# A minibinder against a Bacteroidota phage protein

The target is a phage protein from Bacteroidota, or possibly one domain of it.

Target sequence: MGLQEKRAAKSIEEQYLANYQEEINEIVGKSLPITINWDTFEFDYIKFVPSVCLQRLTDGLREVCKDDMGKEAVQEGVNSIEVYCIPNEGAEAKKELKLEDGVFSLTACWGGHHSGYFIDITIREYLENNL

Starting binder sequence: MSPLSEEEKDELRERRRELVEIIRKRYGKGSKEAEDKASYLGYVYDLVKPGDEEAYRKFLEIEEELLQ

Modelled complex:
């Protein structure tokens, strides 16, 4: 990862990630660490992480945790969150949501073509169907 | 227009959720057309939150078409 990518990632972590981490912990009712795999991001997409990834993840989790069953399911079934970026291939992007061994992985082109990443509703539904 | 307040964002999120349900019923849940339309609506919604007036007009246009 080059110097400008490292600077952009550090800026996002300092300006936004701590606040989203705190909000998600409050929503879920436990510490649920989020790791952004910056090595998978091209420079042009790093800036979109707060608005199109972290905000949508937060909104999806908020809906899942709106009732006690959903909140307990997340508390018991999700131990960490990992974010990955893939190349911008538009609607044909091989994006993926995966929950495996307590790790919820979100892989998409965050900020590319609008069909290349997930809306909060899809994130919510994935969790509801796999918890 | 001004960035949306938290209450305005919540209201718009609820309206958008209903519109996504309409899209999925009309075009088929899981279909490429339903996913593309829902994803586009999500993109428009992301622009409305910080106060983009053109995006809000587009959101209203989409909403009107879906609610007919």
């Amino acid at each position: 990862m080059g110097l400008q990518e490292k600077r952009a990632a550090k800026s996002i972590e300092e300006q936004y990630l701590a606040n989203y981490q705190e909000e998600i912990n409050e929503i879920v009712g436990k510490s649920l660490p989020i790791t952004i795999n910056w090595d998978t991001f091209e420079f042009d997409y790093i800036k979109f992480v707060p608005s199109v990834c972290l905000q949508r993840l937060t909104d999806g989790l908020r809906e899942v945790c709106k009732d006690d069953m959903g909140k307990e399911a997340v508390q018991e079934g999700v131990n960490s969150i990992e974010v990955y970026c893939i190349p911008n291939e538009g609607a044909e992007a091989k994006k993926e949501l995966k929950l495996e061994d307590g790790v919820f992985s979100l892989t998409a082109c965050w900020g590319g073509h609008h069909s290349g990443y997930f809306i909060d509703i899809t994130i919510r539904e994935y969790l509801e169907n796999n918890l | 227009m001004s960035p949306l307040s938290e209450e305005e964002k919540d209201e718009l999120r609820e309206r958008r959720r209903e519109l996504v349900e309409i899209i999925r019923k009309r075009y088929g849940k899981g279909s490429k057309e339903a996913e593309d339309k829902a994803s586009y609506l999500g993109y428009v919604y992301d622009l409305v939150k910080p106060g983009d007036e053109e995006a809000y007009r587009k959101f209203l246009e989409i909403e009107e078409e879906l609610l007919q």

All structures and binding outcomes described here come from computation, not from experiment.

## The first helix and target D59 and D120

Round 1 makes R16→S in the binder's first helix, where the arginine forms a salt bridge with target D120. The binder bearing this mutation is predicted to perform much like the starting design, which remains the baseline (the best design so far). The serine only grazes target I121, but binder Y45 now hydrogen bonds to target D120, and binder R13 packs against target E63 and pairs with its charge. These new contacts may make up for the lost bridge.

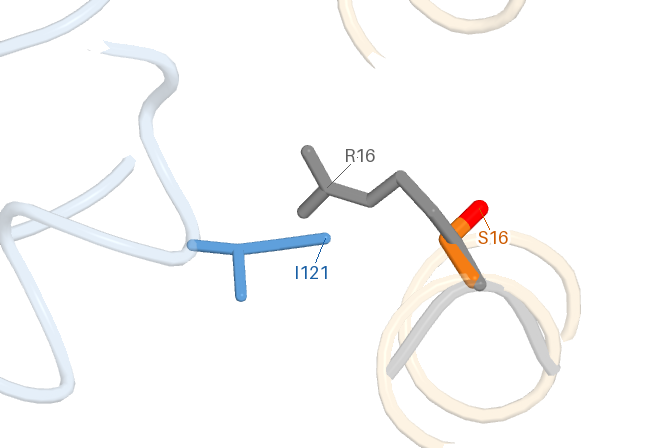
R16→S near target I121, with the old binder laid onto the new pose, the old side chain in gray, the new one in orange and the target in blue. These views use one predicted model apiece and draw its polar contacts as dashes; the text goes by what most predictions agree on, which may be fewer bonds.

Round 2 tries R13→K/E35→L. Binder R13 forms a salt bridge with target D59 and lies near the like charge of target R62, while E35, on the binder's second helix, has no steady partner. Applied together, the mutations are predicted to be detrimental to binding, and neither is kept. The variant cannot be placed reliably on the target, so there are no new contacts to read, and this round alone cannot separate the two changes.

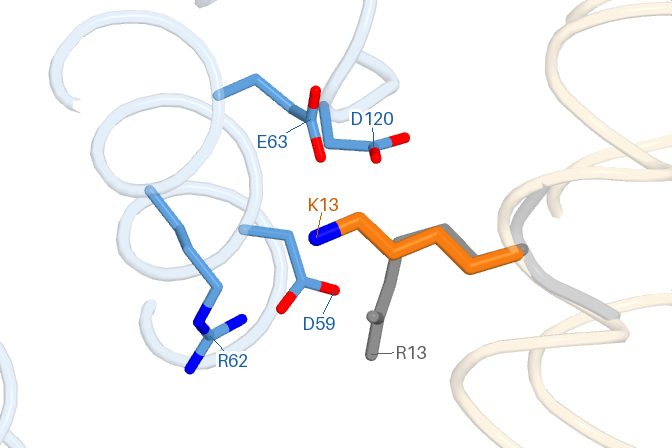
R13→K among target D59, R62, E63 and D120, with the variant laid onto the earlier design's pose.

Round 3 changes the same partner of target D59 on its own, with R13→H. This variant is expected to bind more loosely than the baseline and is dropped. Its pose is also uncertain. Histidine is shorter than arginine and mostly uncharged at neutral pH, so it is probably a poor substitute in a salt bridge.

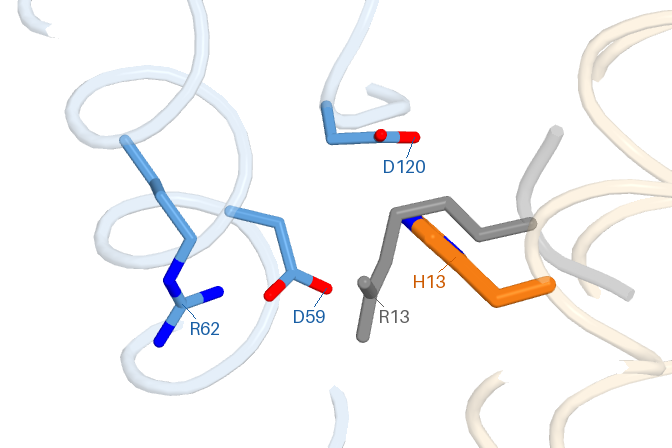
R13→H beside target D59, R62 and D120.

## The second helix and target I119, S115 and Q55

Round 4 makes A38→K in the binder's second helix, where the alanine just brushes target I119. The prediction is a regression from the baseline, so alanine stays. No dependable pose emerges, but a long, charged side chain plausibly fits badly beside this hydrophobic loop residue.

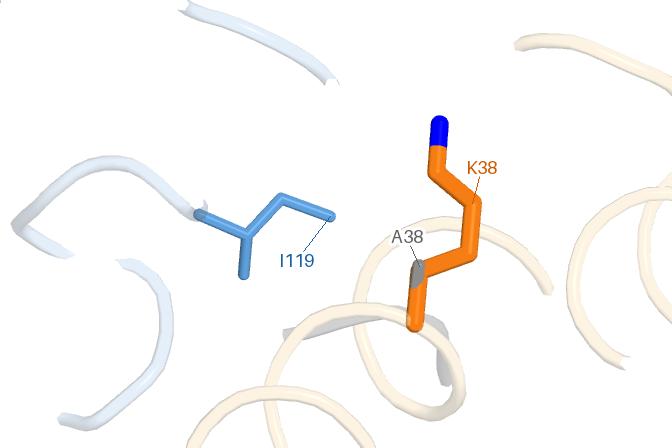
A38→K next to target I119.

Round 5 combines D36→E/K49→R, both on the second helix. Binder D36 hydrogen bonds to target S115, and binder K49 makes only glancing contact with target Q55. By the model's reckoning, the variant is a far stronger binder, and it becomes the baseline.

Binder E36 keeps the bond to target S115, while R49 both lies against target Q55 and hydrogen bonds to it. Elsewhere, binder S39 gains a hydrogen bond to target H114, and binder R17 loses its salt bridge with target E63. Both mutations preserve charge, which suggests that reach and geometry matter. Arginine's flat guanidinium group suits a glutamine amide, although the gain cannot be assigned to either mutation alone.

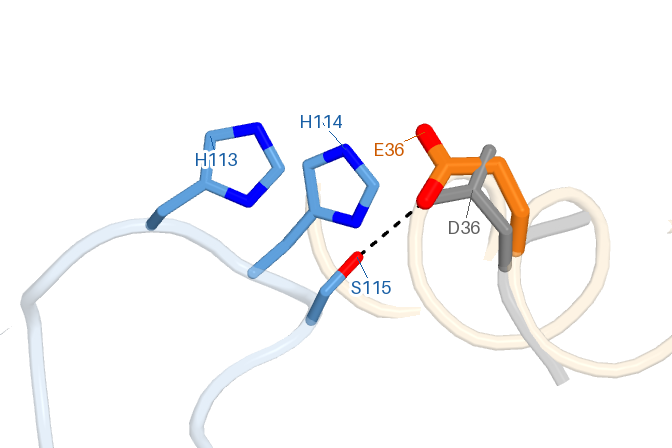
D36→E with target H113, H114 and S115.

## Around target D59 and S51

Round 6 tests Y45→R/R57→K, on the binder's second and third helices respectively. Neither original residue touches the target consistently. The binder bearing the pair is predicted to underperform the baseline by a wide margin and is discarded. It has no reliable pose, and the baseline's contacts do not explain the loss.

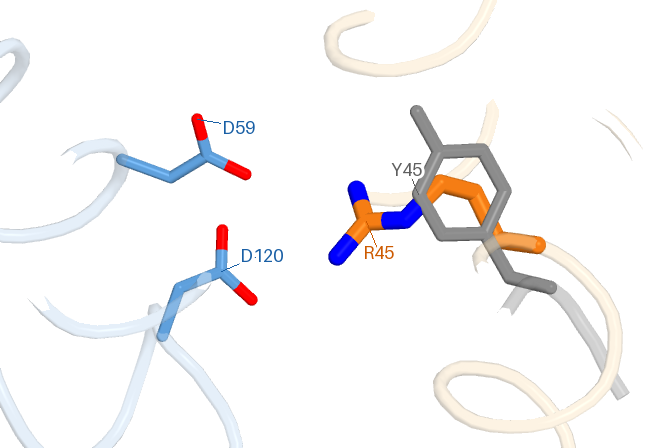
Y45→R with target D59 and D120.

Round 7 makes R13→K alone. In the current baseline this arginine rests against target D59, close to target R62. The mutation is predicted to be detrimental to binding, so arginine is retained. The lysine forms a salt bridge with target D59 and remains near target R62, while binder E21 comes close to the like charge of target E125. That repulsion may contribute, or arginine's broad head may fit here in a way that lysine and histidine cannot. Positive charge alone appears insufficient.

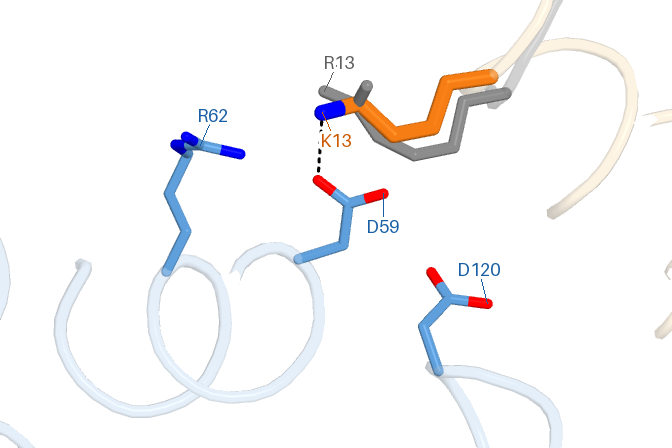
R13→K beside target D59, R62 and D120.

Round 8 introduces P50→E at the far end of the binder's second helix, where the proline has no steady contact with the target. The variant is expected to bind more tightly and becomes the baseline. The glutamate only skims target S51, too little to explain the gain. Replacing proline restores a backbone NH and relaxes a conformational restraint, which might help position the neighbouring binder R49.

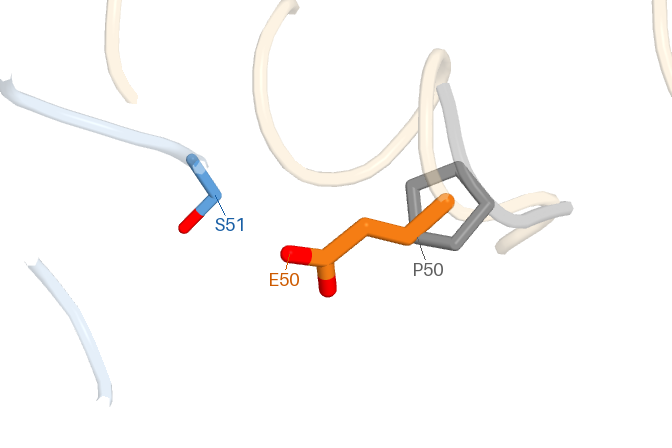
P50→E near target S51.

## Facing target E63, D120 and Q55

Round 9 returns to the first helix with E14→R/R16→V. Binder E14 sits near another acid, target E63, and binder R16 bridges to target D120. The computed result is a large regression, and both mutations are dropped. No trustworthy pose is found. Valine cannot pair with aspartate and is a weak helix former, while a new arginine could be repelled by nearby target K66. Either change, or both, may be responsible.

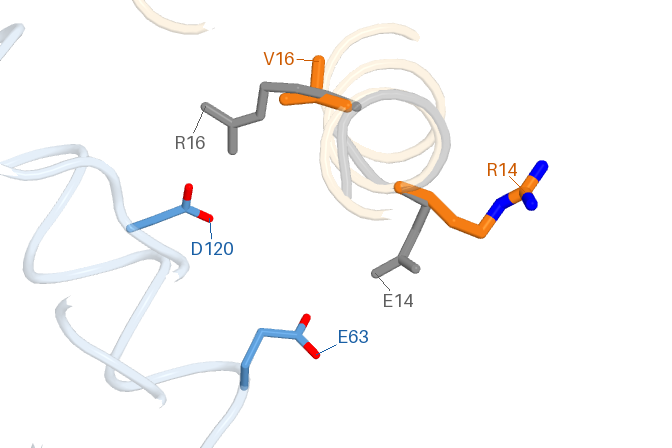
E14→R/R16→V with target E63 and D120.

Round 10 takes Y45→R by itself, the tyrosine still lacking a steady target partner. By the model's reckoning, this is a far weaker binder than the baseline, and it is rejected. Again the pose is unresolved, so this mutation could account for round 6 without R57→K. The contacts offer no reason. The ring may support the binder's own packing, or added positive charge may be unwelcome where neighbouring binder D46 pairs with target R56.

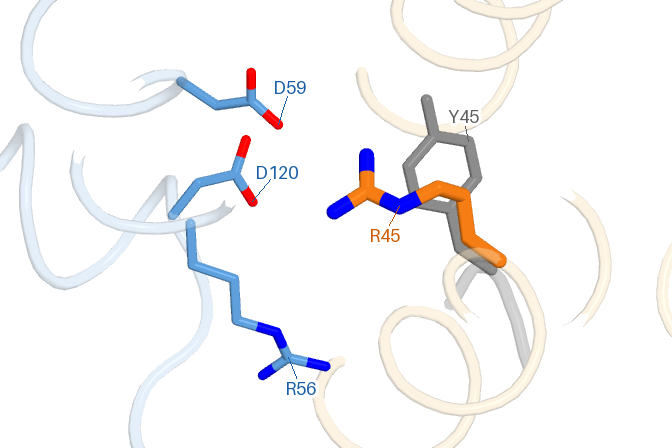
Y45→R with target R56, D59 and D120.

Round 11 makes R49→T, replacing the arginine that packs and hydrogen bonds with target Q55. The binder bearing threonine is predicted to fall far short of the baseline, so R49 stays. The model settles on no convincing placement. A short, branched side chain probably cannot span the distance to the glutamine.

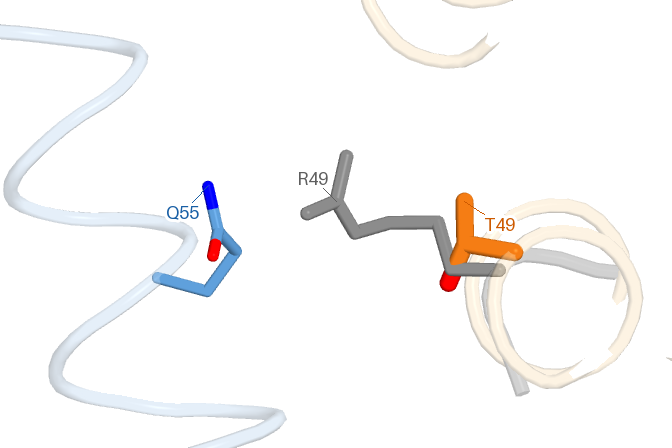
R49→T near target Q55, with the variant laid onto the earlier design's pose.

## The first helix and target D120, I121 and E125

Round 12 makes R17→Y, at a binder position where the arginine now simply leans on target I121. Applied to this binder, the mutation is predicted to be beneficial, and it enters the baseline. The tyrosine packs against target E63, D120 and I121 and hydrogen bonds to that aspartate, while binder E14 gains a salt bridge with target K66. The site mixes nonpolar surface with acidic groups, which likely suits a broad ring tipped with a hydroxyl.

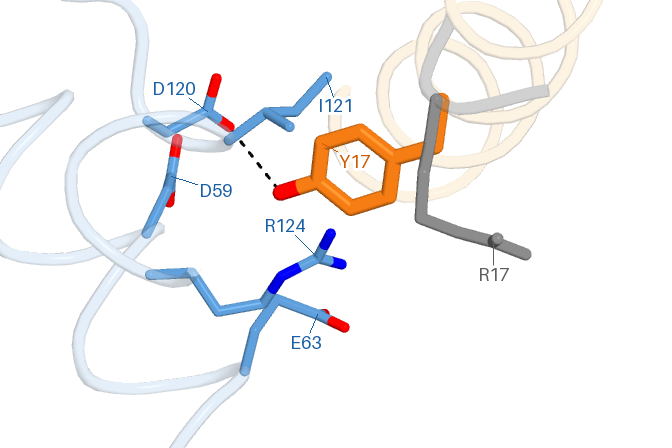
R17→Y among target D59, E63, D120, I121 and R124.

Round 13 tries R16→N, again changing the binder residue that bridges to target D120. The variant is expected to bind much more loosely and is not kept. Asparagine makes no lasting target contact. Binder V20 gains packing with target I119, and binder S39 a hydrogen bond to target S115, evidently without making up the difference. Serine was tolerated here in round 1, but on a different baseline and with binder Y45 stepping in to bond with target D120. No new partner does so this time, which may explain the contrast.

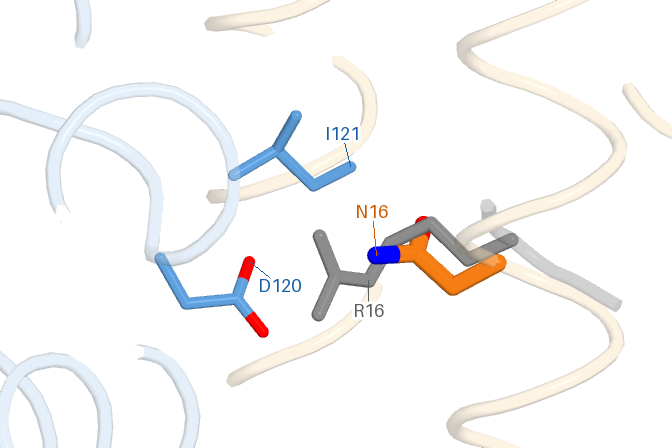
R16→N beside target D120 and I121.

Round 14 pairs R16→F/Y17→R. Binder R16 holds the salt bridge with target D120, and binder Y17 hydrogen bonds to that residue while packing on it and on target E63 and I121. The prediction is essentially no change, so the baseline keeps R16 and Y17.

The phenylalanine settles against target I119, as does binder V20. The arginine, now at position 17, forms salt bridges with target E63 and D120, hydrogen bonds to the backbone of target D59 and packs against target E63 and I121. Binder E14 loses its bridge with target K66. Gains and losses seem to balance, and as in round 1, another residue takes over the contact with target D120.

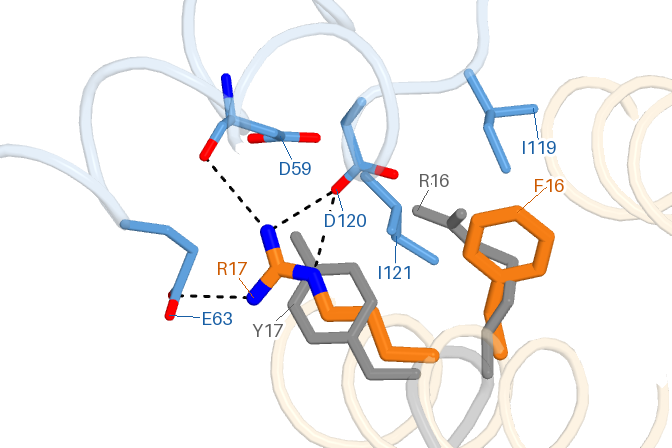
R16→F/Y17→R among target D59, E63, I119, D120 and I121.

Round 15 reverses a charge with R24→E, further along the first helix, where the arginine pairs with target E125. The model rates this variant a far weaker binder, and the baseline stands. An acid now faces an acid. Binder K29 picks up a salt bridge with target E125, and binder E21 no longer lies close to it, but exchanging attraction for repulsion at position 24 apparently outweighs both adjustments.

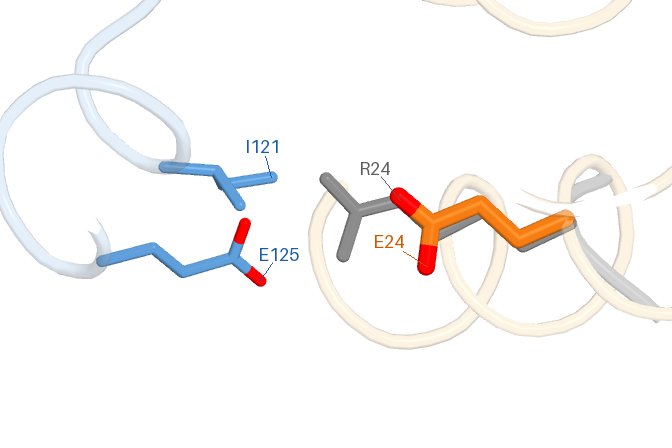
R24→E with target I121 and E125.

Round 16 makes Y17→K, replacing the ring that lies across target E63, D120 and I121. The binder bearing lysine is predicted to underperform the baseline, so tyrosine remains. The lysine touches target I121 and bridges to target E63, but it also approaches the like charge of target K66, whose bridge with binder E14 disappears. Unlike tyrosine, or the arginine of round 14, it does not engage target D120, which may be the more important difference.

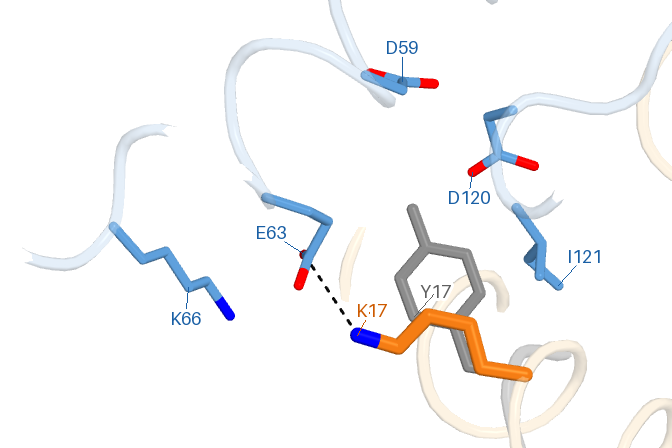
Y17→K among target D59, E63, K66, D120 and I121.

## The second helix at target Q55 and I119

Round 17 puts R49→H opposite target Q55, which the arginine both packs against and hydrogen bonds to. The mutation is predicted to be highly detrimental to binding and is set aside. The variant's position on the target is left uncertain. Histidine, like threonine, can form hydrogen bonds, so the two results together suggest that this site needs length, and perhaps positive charge, as well as polarity.

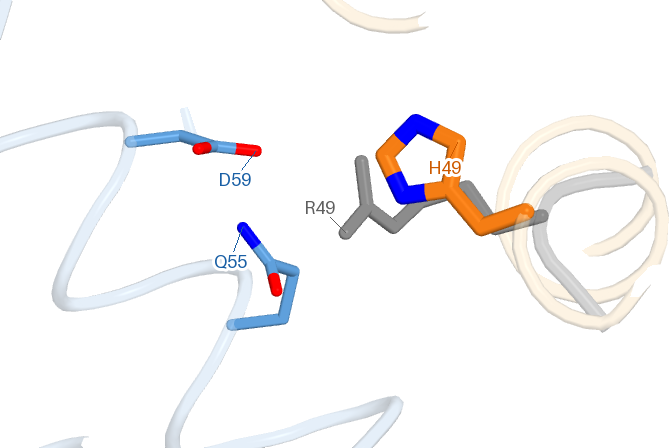
R49→H with target Q55 and D59.

Round 18 makes A38→S, where the binder's alanine lightly touches target I119. The variant is expected to bind about as tightly as the baseline, which stays as it is. Serine makes the same faint contact. Its hydroxyl adds little bulk and seems neither to obstruct the fit nor to find a useful partner.

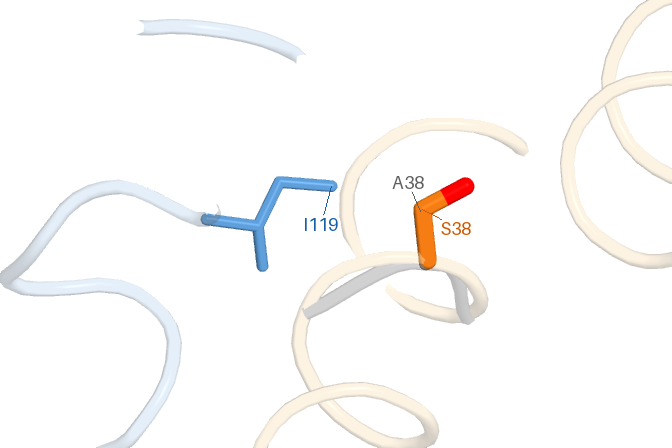
A38→S next to target I119.

Round 19 tries A38→F at the same light contact with target I119. The modelled outcome is a regression, and alanine is kept. The ring does pack against target I119, binder E35 gains a salt bridge with target K95, and binder S39 comes to rest on target S115. However, target H114 loses its hydrogen bond with binder S39 and its backbone hydrogen bond with binder Y40. Bulk probably shifts the helix against this loop, a reading consistent with lysine faring poorly and serine being tolerated.

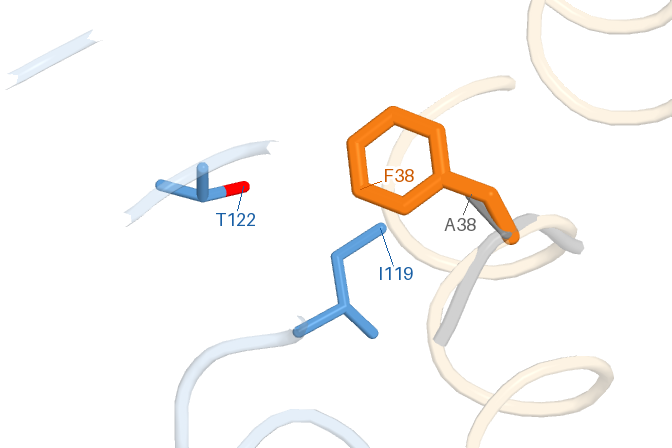
A38→F with target I119 and T122.

## The interface as a whole

The best design is the baseline reached in round 12. It carries R17→Y/D36→E/K49→R/P50→E and is predicted to bind far better than the starting design, with a confidently modelled interface.

Final binder sequence: MSPLSEEEKDELRERRYELVEIIRKRYGKGSKEAEEKASYLGYVYDLVREGDEEAYRKFLEIEEELLQ

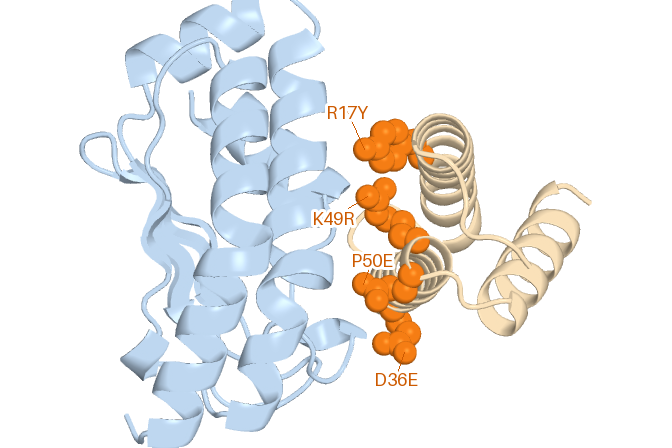
The final complex, with the target in pale blue, the binder in pale orange and the side chains that differ from the start as orange spheres.

On the binder's first helix, the predictions favor arginines at positions 13, 16 and 24, facing target D59, D120 and E125 respectively. Tyrosine is preferred at 17, where it bonds to target D120 and joins binder V20 against target I121, while binder E14 pairs with target K66. Losing R16 is tolerated only in variants where another residue makes a new contact with target D120.

On the second helix, binder E36, S39, Y40 and Y43 gather around target H114, which replaces target S115 as the partner of E36 in the final model. Binder G42 and D46 engage target R56. Of these positions only 36 is varied, and never alone, so their roles are read mainly from the structure. The predictions also favor a long arginine at 49 for target Q55, a small residue at 38, and glutamate over proline at 50, where it hydrogen bonds to target S51 in the final model.

The computed outcomes argue against lysine or histidine at binder position 13, lysine at 17, an acid at 24, bulk at 38 and shorter side chains at 49. They also strongly favor keeping tyrosine over arginine at 45, even though that tyrosine has no steady contact with the target in the best design.